# Shaping an Antibody to a Histidine-Rich Helical Surface

The target is a DUF2249 domain-containing protein, and the site considered here is built mostly from helices and the loops beside them. It poses a mixed chemical problem. Arginines offer positive charge, several histidines offer rings that can stack or hydrogen-bond, and prolines and aromatic residues form greasy patches in between. A binder has to satisfy charge, polarity and hydrophobic contact within one small footprint.

The structures and outcomes below come from a structural model; they are plausible but have not been tested in the laboratory.

Target sequence: MTDIAETRPHIDVRLIPPPERHPRIFGMLHALPPGAAMLITSDHDPRPLQYHLQSNFSGLFGWEYLEQGPEVWRVAIERLNAAAAVGADTGSNCGCGCGGAH

Starting antibody, heavy-chain and light-chain variable domains: VH: QVQLQQSGPELVKPGASVKMSCKASGYTFTDYFMGWVKQRTGQGLEWIGEIYPEDGSTYYNEKFKDKATLTADKSSNTAYMQLSSLTSEDSAVYFCARLTIVPILKGGYWGQGTTVTVSS VL: DIELTQSPASLSASVGETVTITCRASGNINNNLAWYQQKQGKSPQLLVYKASNLADGVPSRFSGSGSGTQYSLKINSLQPEDFGSYYCQHVSLLMRLTFGGGTKLEIK

Co-folded model of the target and the binder:
């Protein structure tokens, strides 16, 4: 049975030692297929991650706060179905994915 | 305005350790990753690793994971790098840099560099 | 990991000339490429981000172009302050940074 995007991966960084957080978070992001999402729970607003994705990979990932502190922060990150990889990159392609079959 | 002020030059003997600092001002220190870069005289730039000052999360270039240790102190807005077991190949200028490349680009995204000289 | 191959490694040119430096990536980097200038004894300074956007305060004689795996930095009408080293740089989704080997631009 192939289980694509049926279960959203979740990482609770409060349960992960700091040296392991970066590899886990970005590994999960890298593995997201188009249209799938992952969830992050944190004890702080994960702004550097947001800036990295929005600055360097804008158009490839959606960002939605599900809970905004002060003690618990939850974010959904969606791998968009955008066509940003077709010669246009992450940061400025507002038209990507608008006509996507997915 | 963004500034990254690095500690002064270091003259050290082989086998020793050195710890250098990078003090940030002009922005919210915990909102950005802080990167570290090595440059030997007349050579190119090598990425060492990065740290997220908010929680101390680190990520290293495999080449440097046994050489460099990155830490940060949120209360003083200061990032640190320690180099261990120094050899002559560690003689270089080391830069700290805010490496998220975004449209807000007024100078100060790189520190001025810390020169480490390892001499026998 | 993405590798960046910069060419030429060194270049001699006169004030007033136009030069082009290239950077080739080992895979598609989707315009996630920056150009830095480093003058002797100084830290690198950002010139171009996202392949073609000039950083604030950079003269219009600099321009970046390219897509996919092929990128270029063009400097029109060289000025004395343009001599130095130039580096391309990529940041991966995993936050791994890669620099090109550099191009040293010298006065002829």
């Amino acid at each position: 049975m192939t289980d694509i995007a049926e279960t959203r991966p979740h990482i609770d960084v409060r349960l992960i030692p700091p040296p392991e957080r970066h590899p886990r978070i970005f590994g999960m992001l890298h593995a997201l297929p188009p249209g799938a999402a992952m969830l992050i729970t944190s004890d702080h607003d994960p702004r550097p991650l947001q800036y990295h994705l929005q600055s360097n990979f804008s158009g490839l990932f959606g960002w939605e706060y599900l809970e905004q502190g002060p003690e618990v922060w939850r974010v959904a990150i969606e791998r968009l179905n955008a066509a940003a990889a077709v010669g246009a990159d992450t940061g400025s392609n507002c038209g990507c994915g608008c006509g996507g079959a997915h | 305005q963004v500034q990254l002020q690095q500690s002064g030059p270091e003259l050290v003997k082989p086998g020793a350790s050195v710890k250098m600092s990078c003090k940030a001002s002009g922005y919210t220190f915990t909102d950005y990753f802080m990167g570290w870069v090595k440059q030997r005289t007349g050579q190119g730039l090598e990425w060492i690793g990065e740290i997220y000052p908010e929680d101390g999360s680190t990520y290293y270039n495999e080449k440097f994971k046994d050489k460099a240790t990155l830490t940060a102190d949120k209360s003083s807005n200061t990032a640190y790098m320690q180099l261990s077991s120094l050899t002559s190949e560690d003689s270089a200028v080391y830069f700290c840099a805010r490496l998220t490349i975004v449209p807000i680009l007024k100078g100060g995204y790189w520190g001025q560099g810390t020169t480490v000289t390892v001499s026998s | 990991d993405i590798e960046l191959t910069q060419s030429p490694a060194s270049l001699s040119a006169s004030v007033g000339e136009t030069v082009t430096i290239t950077c080739r990536a080992s895979g598609n980097i989707n315009n996630n490429l920056a150009w830095y200038q480093q003058k002797q004894g100084k830290s690198p300074q950002l010139l171009v981000y996202k392949a073609s956007n000039l950083a604030d305060g950079v003269p219009s004689r600099f321009s970046g172009s390219g897509s996919g795996t092929q990128y270029s930095l063009k400097i029109n009408s060289l000025q004395p302050e343009d001599f130095g080293s130039y580096y391309c740089q990529h940041v991966s989704l995993l936050m791994r940074l890669t620099f090109g080997g550099g191009t040293k631009l010298e006065i002829k």

Residues are numbered sequentially along each chain. Each step changes the best design so far, called the incumbent.

## The light-chain loops beside Asn56 and His52

The first step takes light-chain Asn32Glu. On this prediction, the change would make binding much weaker. In the incumbent, Asn32 sits in the first light-chain loop and only brushes target Asn56 and Phe57. With glutamate, the model finds no placement it trusts. A likely reason is that a negative charge suits this spot less well than a neutral amide. The incumbent stays.

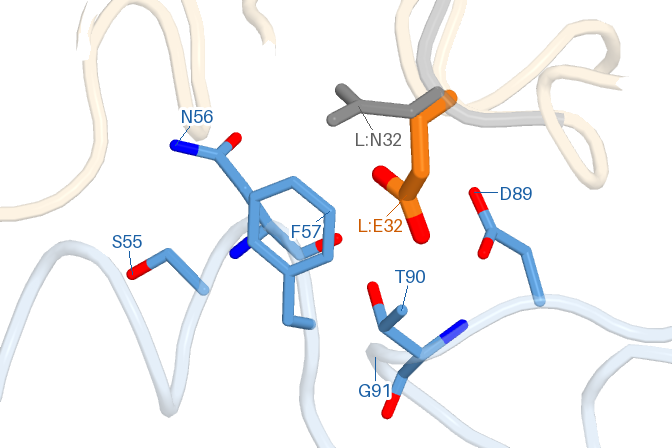
Light-chain Asn32Glu, with the old side chain gray, the new one orange and target residues including Asn56 and Phe57 blue. The close-ups each come from a single predicted structure, whose polar contacts are dashed; only those that persist from model to model count as bonds in the text.

Next, computed light-chain Lys50Ser, Leu93Phe and Met95His vs. the incumbent; outcome strongly negative for binding. Before the changes, the Lys50 side chain hydrogen-bonds to the backbone of target Asn56, Leu93 packs against His30, Phe57 and Phe61, and Met95 covers Phe26 and His52. Afterwards no reliable pose remains. Serine is probably too short to replace lysine's reach, but the three effects cannot be separated. The incumbent stays.

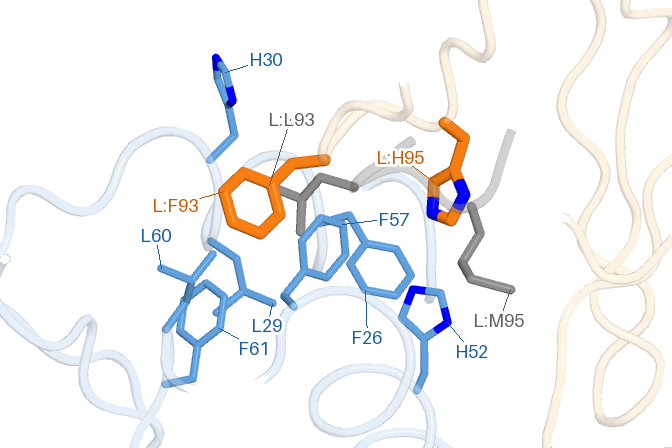
Light-chain Leu93Phe and Met95His near target Phe26, His30, His52, Phe57 and Phe61.

One would expect the variant with heavy-chain Ser57Gly and light-chain Asn32Ser and Val91Asp, compared with the incumbent, to bind the target far more weakly. Heavy-chain Ser57 starts with a side-chain hydrogen bond to the backbone of target Pro18, while light-chain Asn32 and Val91 make only glancing contacts around Asn56 and Phe57. The variant's pose is unresolved. Glycine has no side chain to keep the Pro18 bond, which may contribute, though the blame is shared. The incumbent stays.

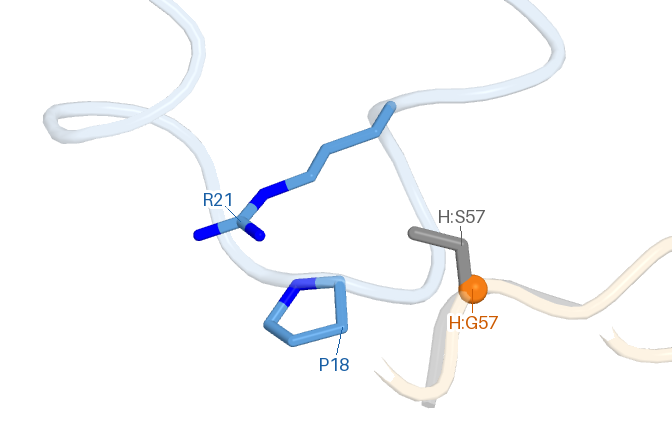
Heavy-chain Ser57Gly beside target Pro18 and Arg21.

Here light-chain Ser92Gln is examined. Predicted binding to the target is greatly diminished by it. Ser92 lies in the third light-chain loop, where its backbone, not its side chain, hydrogen-bonds to target His52. The model cannot place the glutamine variant with confidence. Perhaps the larger side chain is hard to fit where a small one sat. The incumbent stays.

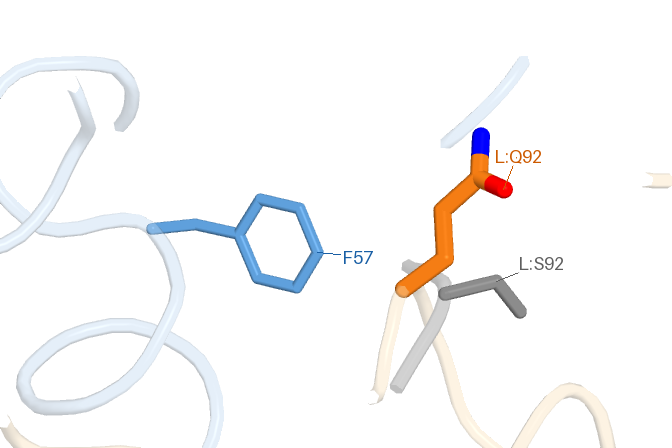
Light-chain Ser92Gln near target Phe57.

## From Arg47 across to Asn56

Here's what heavy-chain Asp31Ser, Tyr52Gln and Thr58Trp do to this binder: together, they are predicted to lower affinity, a clear loss. In the incumbent, Asp31 forms a salt bridge with target Arg47, Tyr52 hydrogen-bonds to His44 and packs on His44 and Pro48, and Thr58 skims Pro18, Pro19 and His22. The new arrangement is uncertain. Serine carries no charge to pair with Arg47, a probable part of the cost, but no single change can be blamed. The incumbent stays.

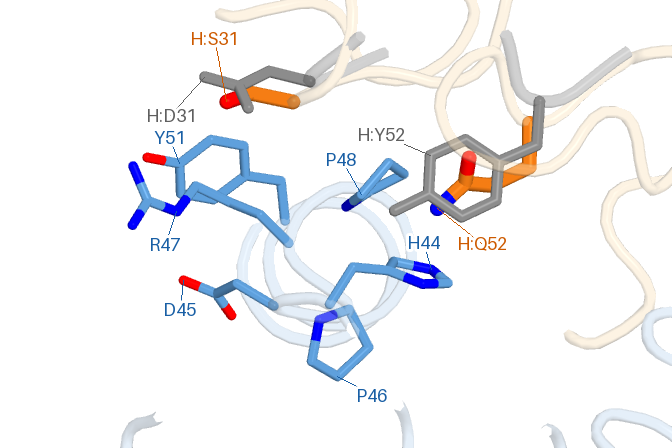
Heavy-chain Asp31Ser and Tyr52Gln near target His44, Arg47, Pro48 and Tyr51.

The next step takes light-chain Lys50Thr alone. On this prediction, it would make binding much weaker. The position is the one whose lysine side chain bonds to the backbone of target Asn56, and with threonine the model again loses a dependable pose. Threonine is short and uncharged, so it probably cannot stand in for lysine here. The incumbent stays.

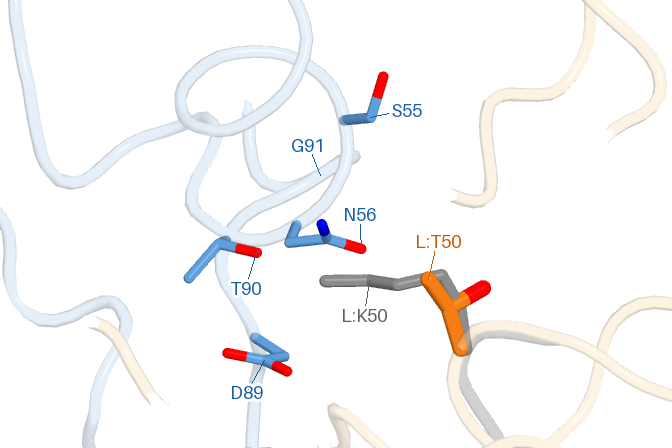
Light-chain Lys50Thr near target Ser55 and Asn56.

## The third loops of both chains

Computed heavy-chain Ile101Phe and Val102Asp with light-chain Leu94Gly vs. the incumbent; outcome positive for binding, by a clear margin. Ile101 merely grazes target Ser55 and Asn56, and Val102 has no lasting contact. Afterwards, the backbone of Phe101 hydrogen-bonds to Ser55, and Asp102 packs on Tyr51. Light-chain Leu94 gives up its packing on Phe26 and His30, leaving Gly94 lightly touching Phe26. The heavy-chain gains may outweigh that loss, but credit belongs to the set. This variant becomes the incumbent.

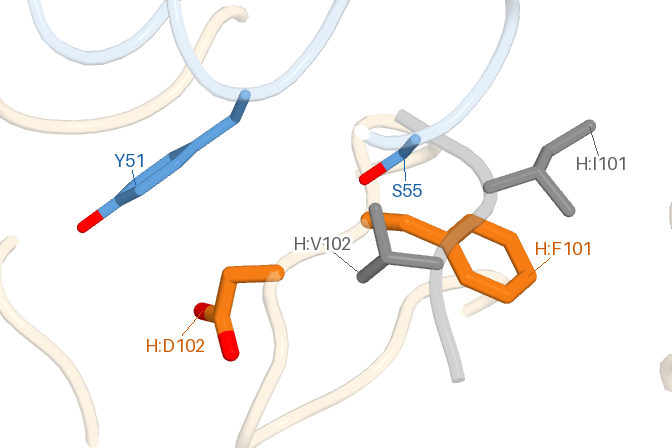
Heavy-chain Ile101Phe and Val102Asp near target Tyr51 and Ser55.

One would expect the variant with heavy-chain Thr100Pro and Phe101Ile and light-chain Gly94Leu, compared with the incumbent, to bind the target far more weakly. Two of these changes restore starting residues; Thr100Pro is new. Thr100 lightly touches target His52, Phe101 holds its backbone bond to Ser55, and Gly94 sits by Phe26. No trustworthy pose emerges. Proline's rigidity may disturb the heavy-chain loop, but the step cannot isolate it. The incumbent stays.

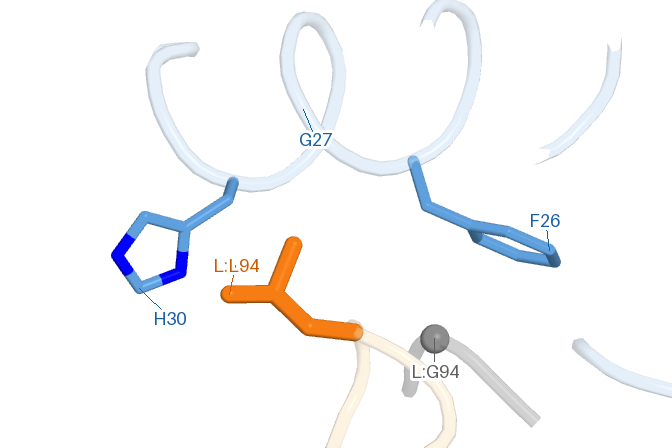
Light-chain Gly94Leu near target Phe26 and His30.

Here light-chain Gly94Pro is examined. Predicted binding to the target is greatly diminished by it. Proline does pack on target Phe26, which glycine barely meets, yet the whole pose shifts. Heavy-chain Asp31 loses its salt bridge with Arg47, Phe33 leaves Pro48 and Glu54 leaves His44, while Phe33 picks up Phe26 and His52, and Tyr52 picks up His22. The lost charge pairing plausibly outweighs the added packing. The incumbent stays.

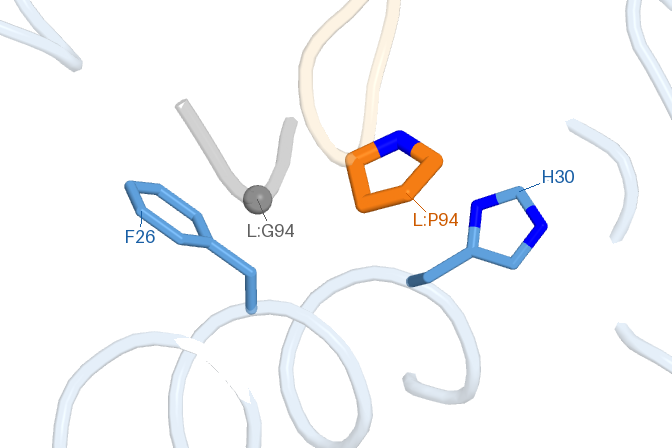
Light-chain Gly94Pro near target Phe26 and His30.

Here's what light-chain Met95Pro does to this binder: it is predicted to keep affinity about unchanged. Methionine packs on target Phe26 and His52, and proline does the same. Both side chains are nonpolar, which probably explains why one can replace the other. With no gain to carry forward, the incumbent stays.

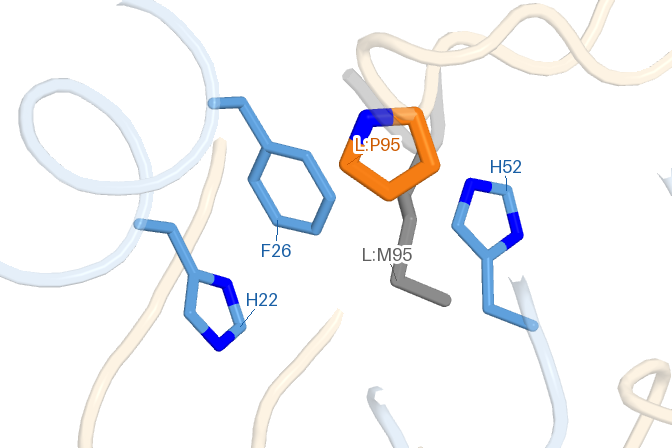
Light-chain Met95Pro near target His22, Phe26 and His52.

## The heavy-chain loops around Arg21 and Tyr51

This step takes heavy-chain Asp55Arg. On this prediction, it would make binding much weaker. Asp55, in the second heavy-chain loop, forms a salt bridge with target Arg21 and packs on His44. Arginine reverses the charge, so repulsion from Arg21 is the likely problem; the model offers no firm pose. The incumbent stays.

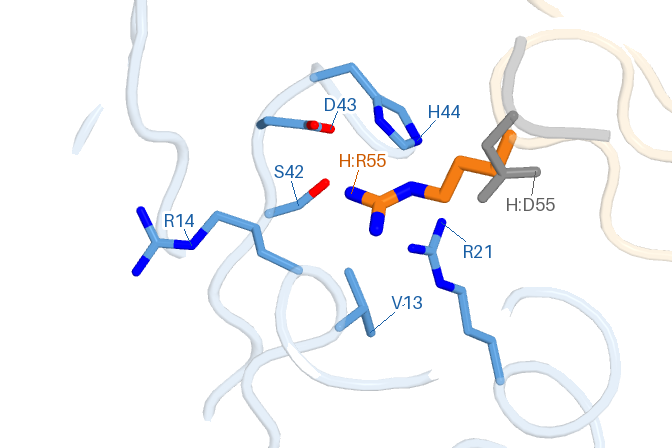
Heavy-chain Asp55Arg near target Arg21 and His44.

Computed heavy-chain Thr100His and Asp102Leu with light-chain Val91Ala vs. the incumbent; outcome strongly negative for binding. Thr100 touches target His52 lightly, Asp102 packs on Tyr51, and Val91 now packs on Asn56. The variant's contacts cannot be read reliably. Alanine offers less surface than valine, a possible factor, but the changes remain entangled. The incumbent stays.

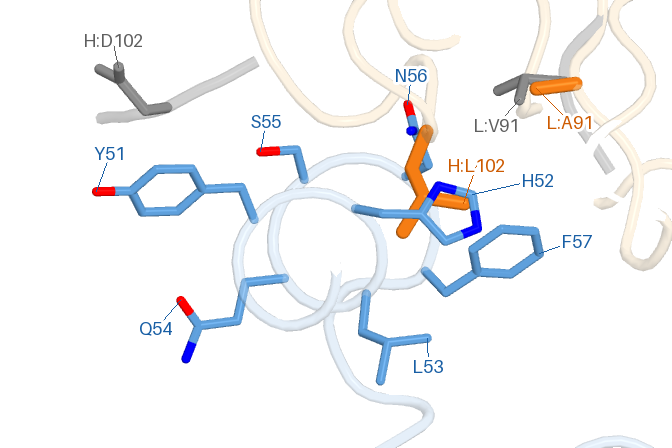
Heavy-chain Asp102Leu and light-chain Val91Ala near target Tyr51, His52 and Asn56.

One would expect the heavy-chain Tyr32Phe variant, compared with the incumbent, to bind the target more tightly, by a clear margin. Residue 32 lies in the first heavy-chain loop and packs on target Tyr51 both before and after, so the listed contacts do not explain the gain. One inference is that the ring does the useful work, and dropping the polar hydroxyl spares the cost of burying it. This variant becomes the incumbent.

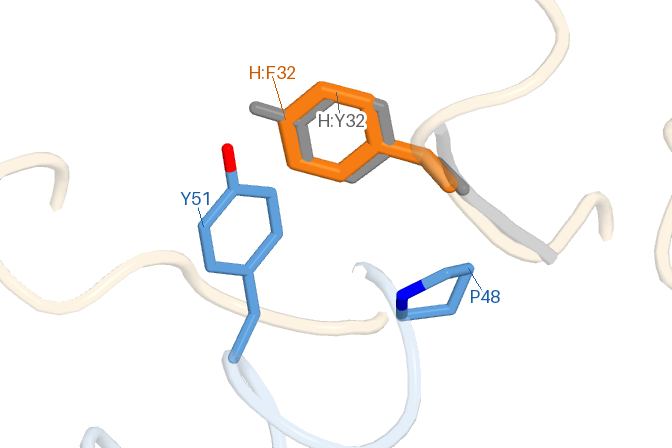
Heavy-chain Tyr32Phe near target Pro48 and Tyr51.

Here heavy-chain Asp55Asn is examined. Predicted binding to the target is greatly diminished by it. Asparagine is nearly the same size as aspartate but neutral, so it cannot keep the salt bridge with target Arg21. No confident placement survives. The comparison suggests that charge, more than size, matters here. The incumbent stays.

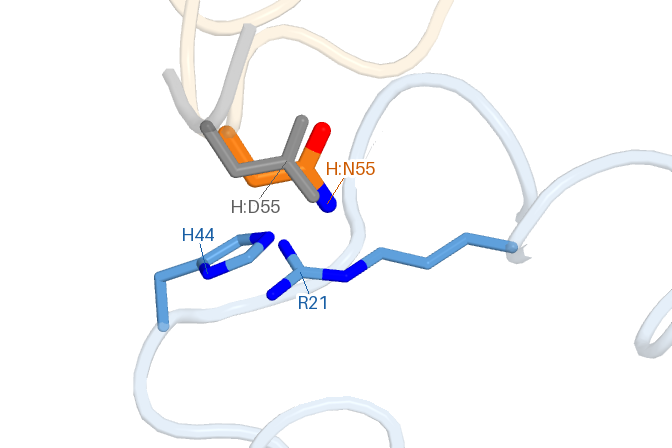
Heavy-chain Asp55Asn near target Arg21 and His44.

## Both chains across His44, Tyr51 and His52

Here's what heavy-chain Glu54Asp and Leu99Phe with light-chain Val91Leu do to this binder: together, they are predicted to lower affinity sharply. Glu54 packs on target His44, but the shorter aspartate makes no lasting contact. Residue 99 has none before or after. Light-chain residue 91 trades Asn56 for His52. Elsewhere, heavy-chain Tyr52 loses packing on His44, light-chain Asn32 loses Asn56, and the Gly94 backbone loses its hydrogen bond to His22. Aspartate's shorter reach may matter, though the cause stays shared. The incumbent stays.

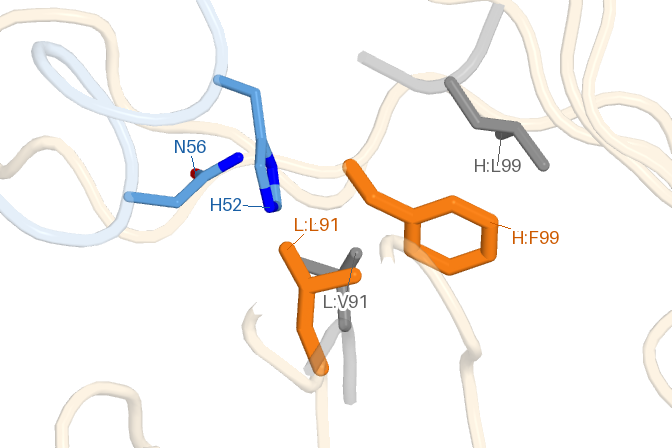
Heavy-chain Leu99Phe and light-chain Val91Leu near target His52 and Asn56.

The next step combines heavy-chain Leu99Phe and Thr100Val with light-chain Val91Leu. On this prediction, the set would make binding clearly weaker. Residue 100 moves from target His52 to Tyr51, and Leu91 again swaps Asn56 for His52. The pose shifts: heavy-chain Asp31, Phe33 and Tyr59 gain packing on Tyr51, His22 and Pro23, respectively. Light-chain Asn32 loses both its packing on Asn56 and its bond to that residue's backbone, and Gly94 loses its backbone bond to His22. These lost polar contacts probably outweigh the new packing. The incumbent stays.

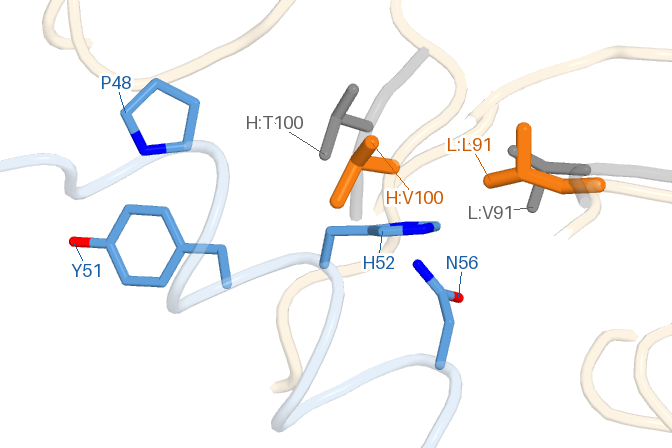
Heavy-chain Thr100Val and light-chain Val91Leu near target Tyr51, His52 and Asn56.

Computed heavy-chain Asp55Glu and Asp102Pro with light-chain Val91Leu vs. the incumbent; outcome strongly negative for binding. Glu55 keeps the salt bridge with target Arg21 and adds a hydrogen bond to His44. Pro102, however, only grazes Tyr51 and Ser55, and Leu91 moves from Asn56 to His52. Heavy-chain Phe33 and Ser57 gain contacts with His22, while light-chain Gly94 loses its backbone bond there and Met95 its packing. Keeping the negative charge is evidently not enough to rescue this combination, and the contacts do not show which change costs most. The incumbent stays.

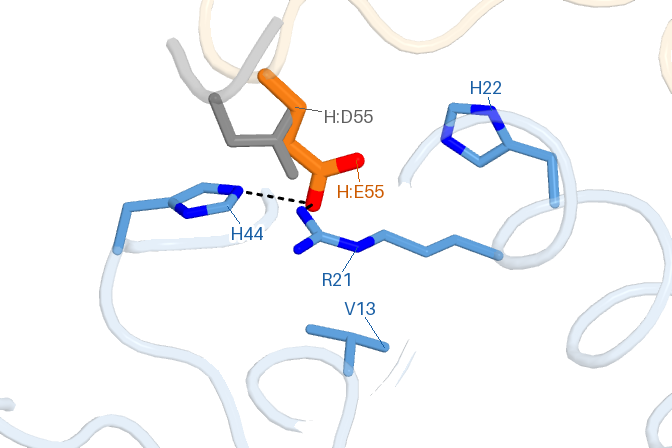
Heavy-chain Asp55Glu near target Arg21, His22 and His44.

## The resulting interface

The best design overall is the incumbent set by Tyr32Phe. It differs from the start by heavy-chain Tyr32Phe, Ile101Phe and Val102Asp and light-chain Leu94Gly. Its predicted binding is far stronger than the start's, and the model is moderately confident in its interface.

Final antibody, heavy-chain and light-chain variable domains: VH: QVQLQQSGPELVKPGASVKMSCKASGYTFTDFFMGWVKQRTGQGLEWIGEIYPEDGSTYYNEKFKDKATLTADKSSNTAYMQLSSLTSEDSAVYFCARLTFDPILKGGYWGQGTTVTVSS VL: DIELTQSPASLSASVGETVTITCRASGNINNNLAWYQQKQGKSPQLLVYKASNLADGVPSRFSGSGSGTQYSLKINSLQPEDFGSYYCQHVSLGMRLTFGGGTKLEIK

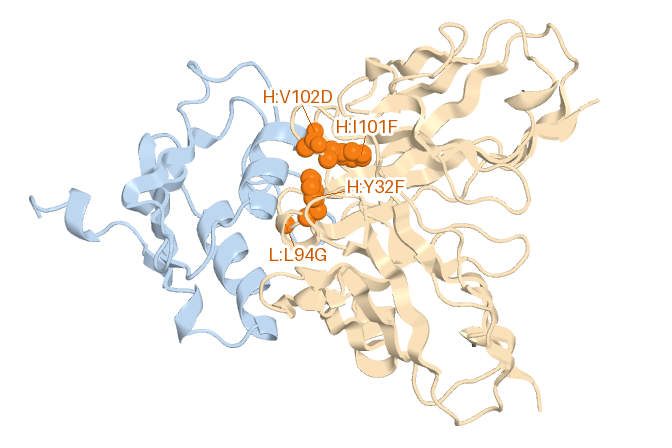
The whole final complex, with the target pale blue, the binder pale orange and the side chains that differ from the start shown as orange spheres.

## What this target wants from a binder

The predictions favor an acid facing Arg21. At heavy-chain position 55, aspartate serves best: neutral asparagine and positive arginine each fail alone, and glutamate fails in company. Asp31 opposite Arg47 looks useful too, though its replacement was tested only within a set. Around His44, Tyr52 and Glu54 supply contacts worth keeping, with the same caveat.

Against Tyr51, heavy-chain position 32 favors a plain aromatic ring, phenylalanine over tyrosine. Phe101, Asp102 and light-chain Gly94 are favored as a group; their separate shares are unknown. Proline at light-chain 94 is best avoided.

On the light chain, the predictions favor a long, positive lysine at 50, a neutral asparagine at 32 and a small serine at 92. Valine at 91 is the safer choice, since aspartate, alanine and leucine appear only in losing sets. Position 95 accepts methionine or proline, both nonpolar.

Above all, the predictions advise against removing or reversing the charge that meets Arg21, shortening Lys50, or trading established polar contacts for a little extra packing.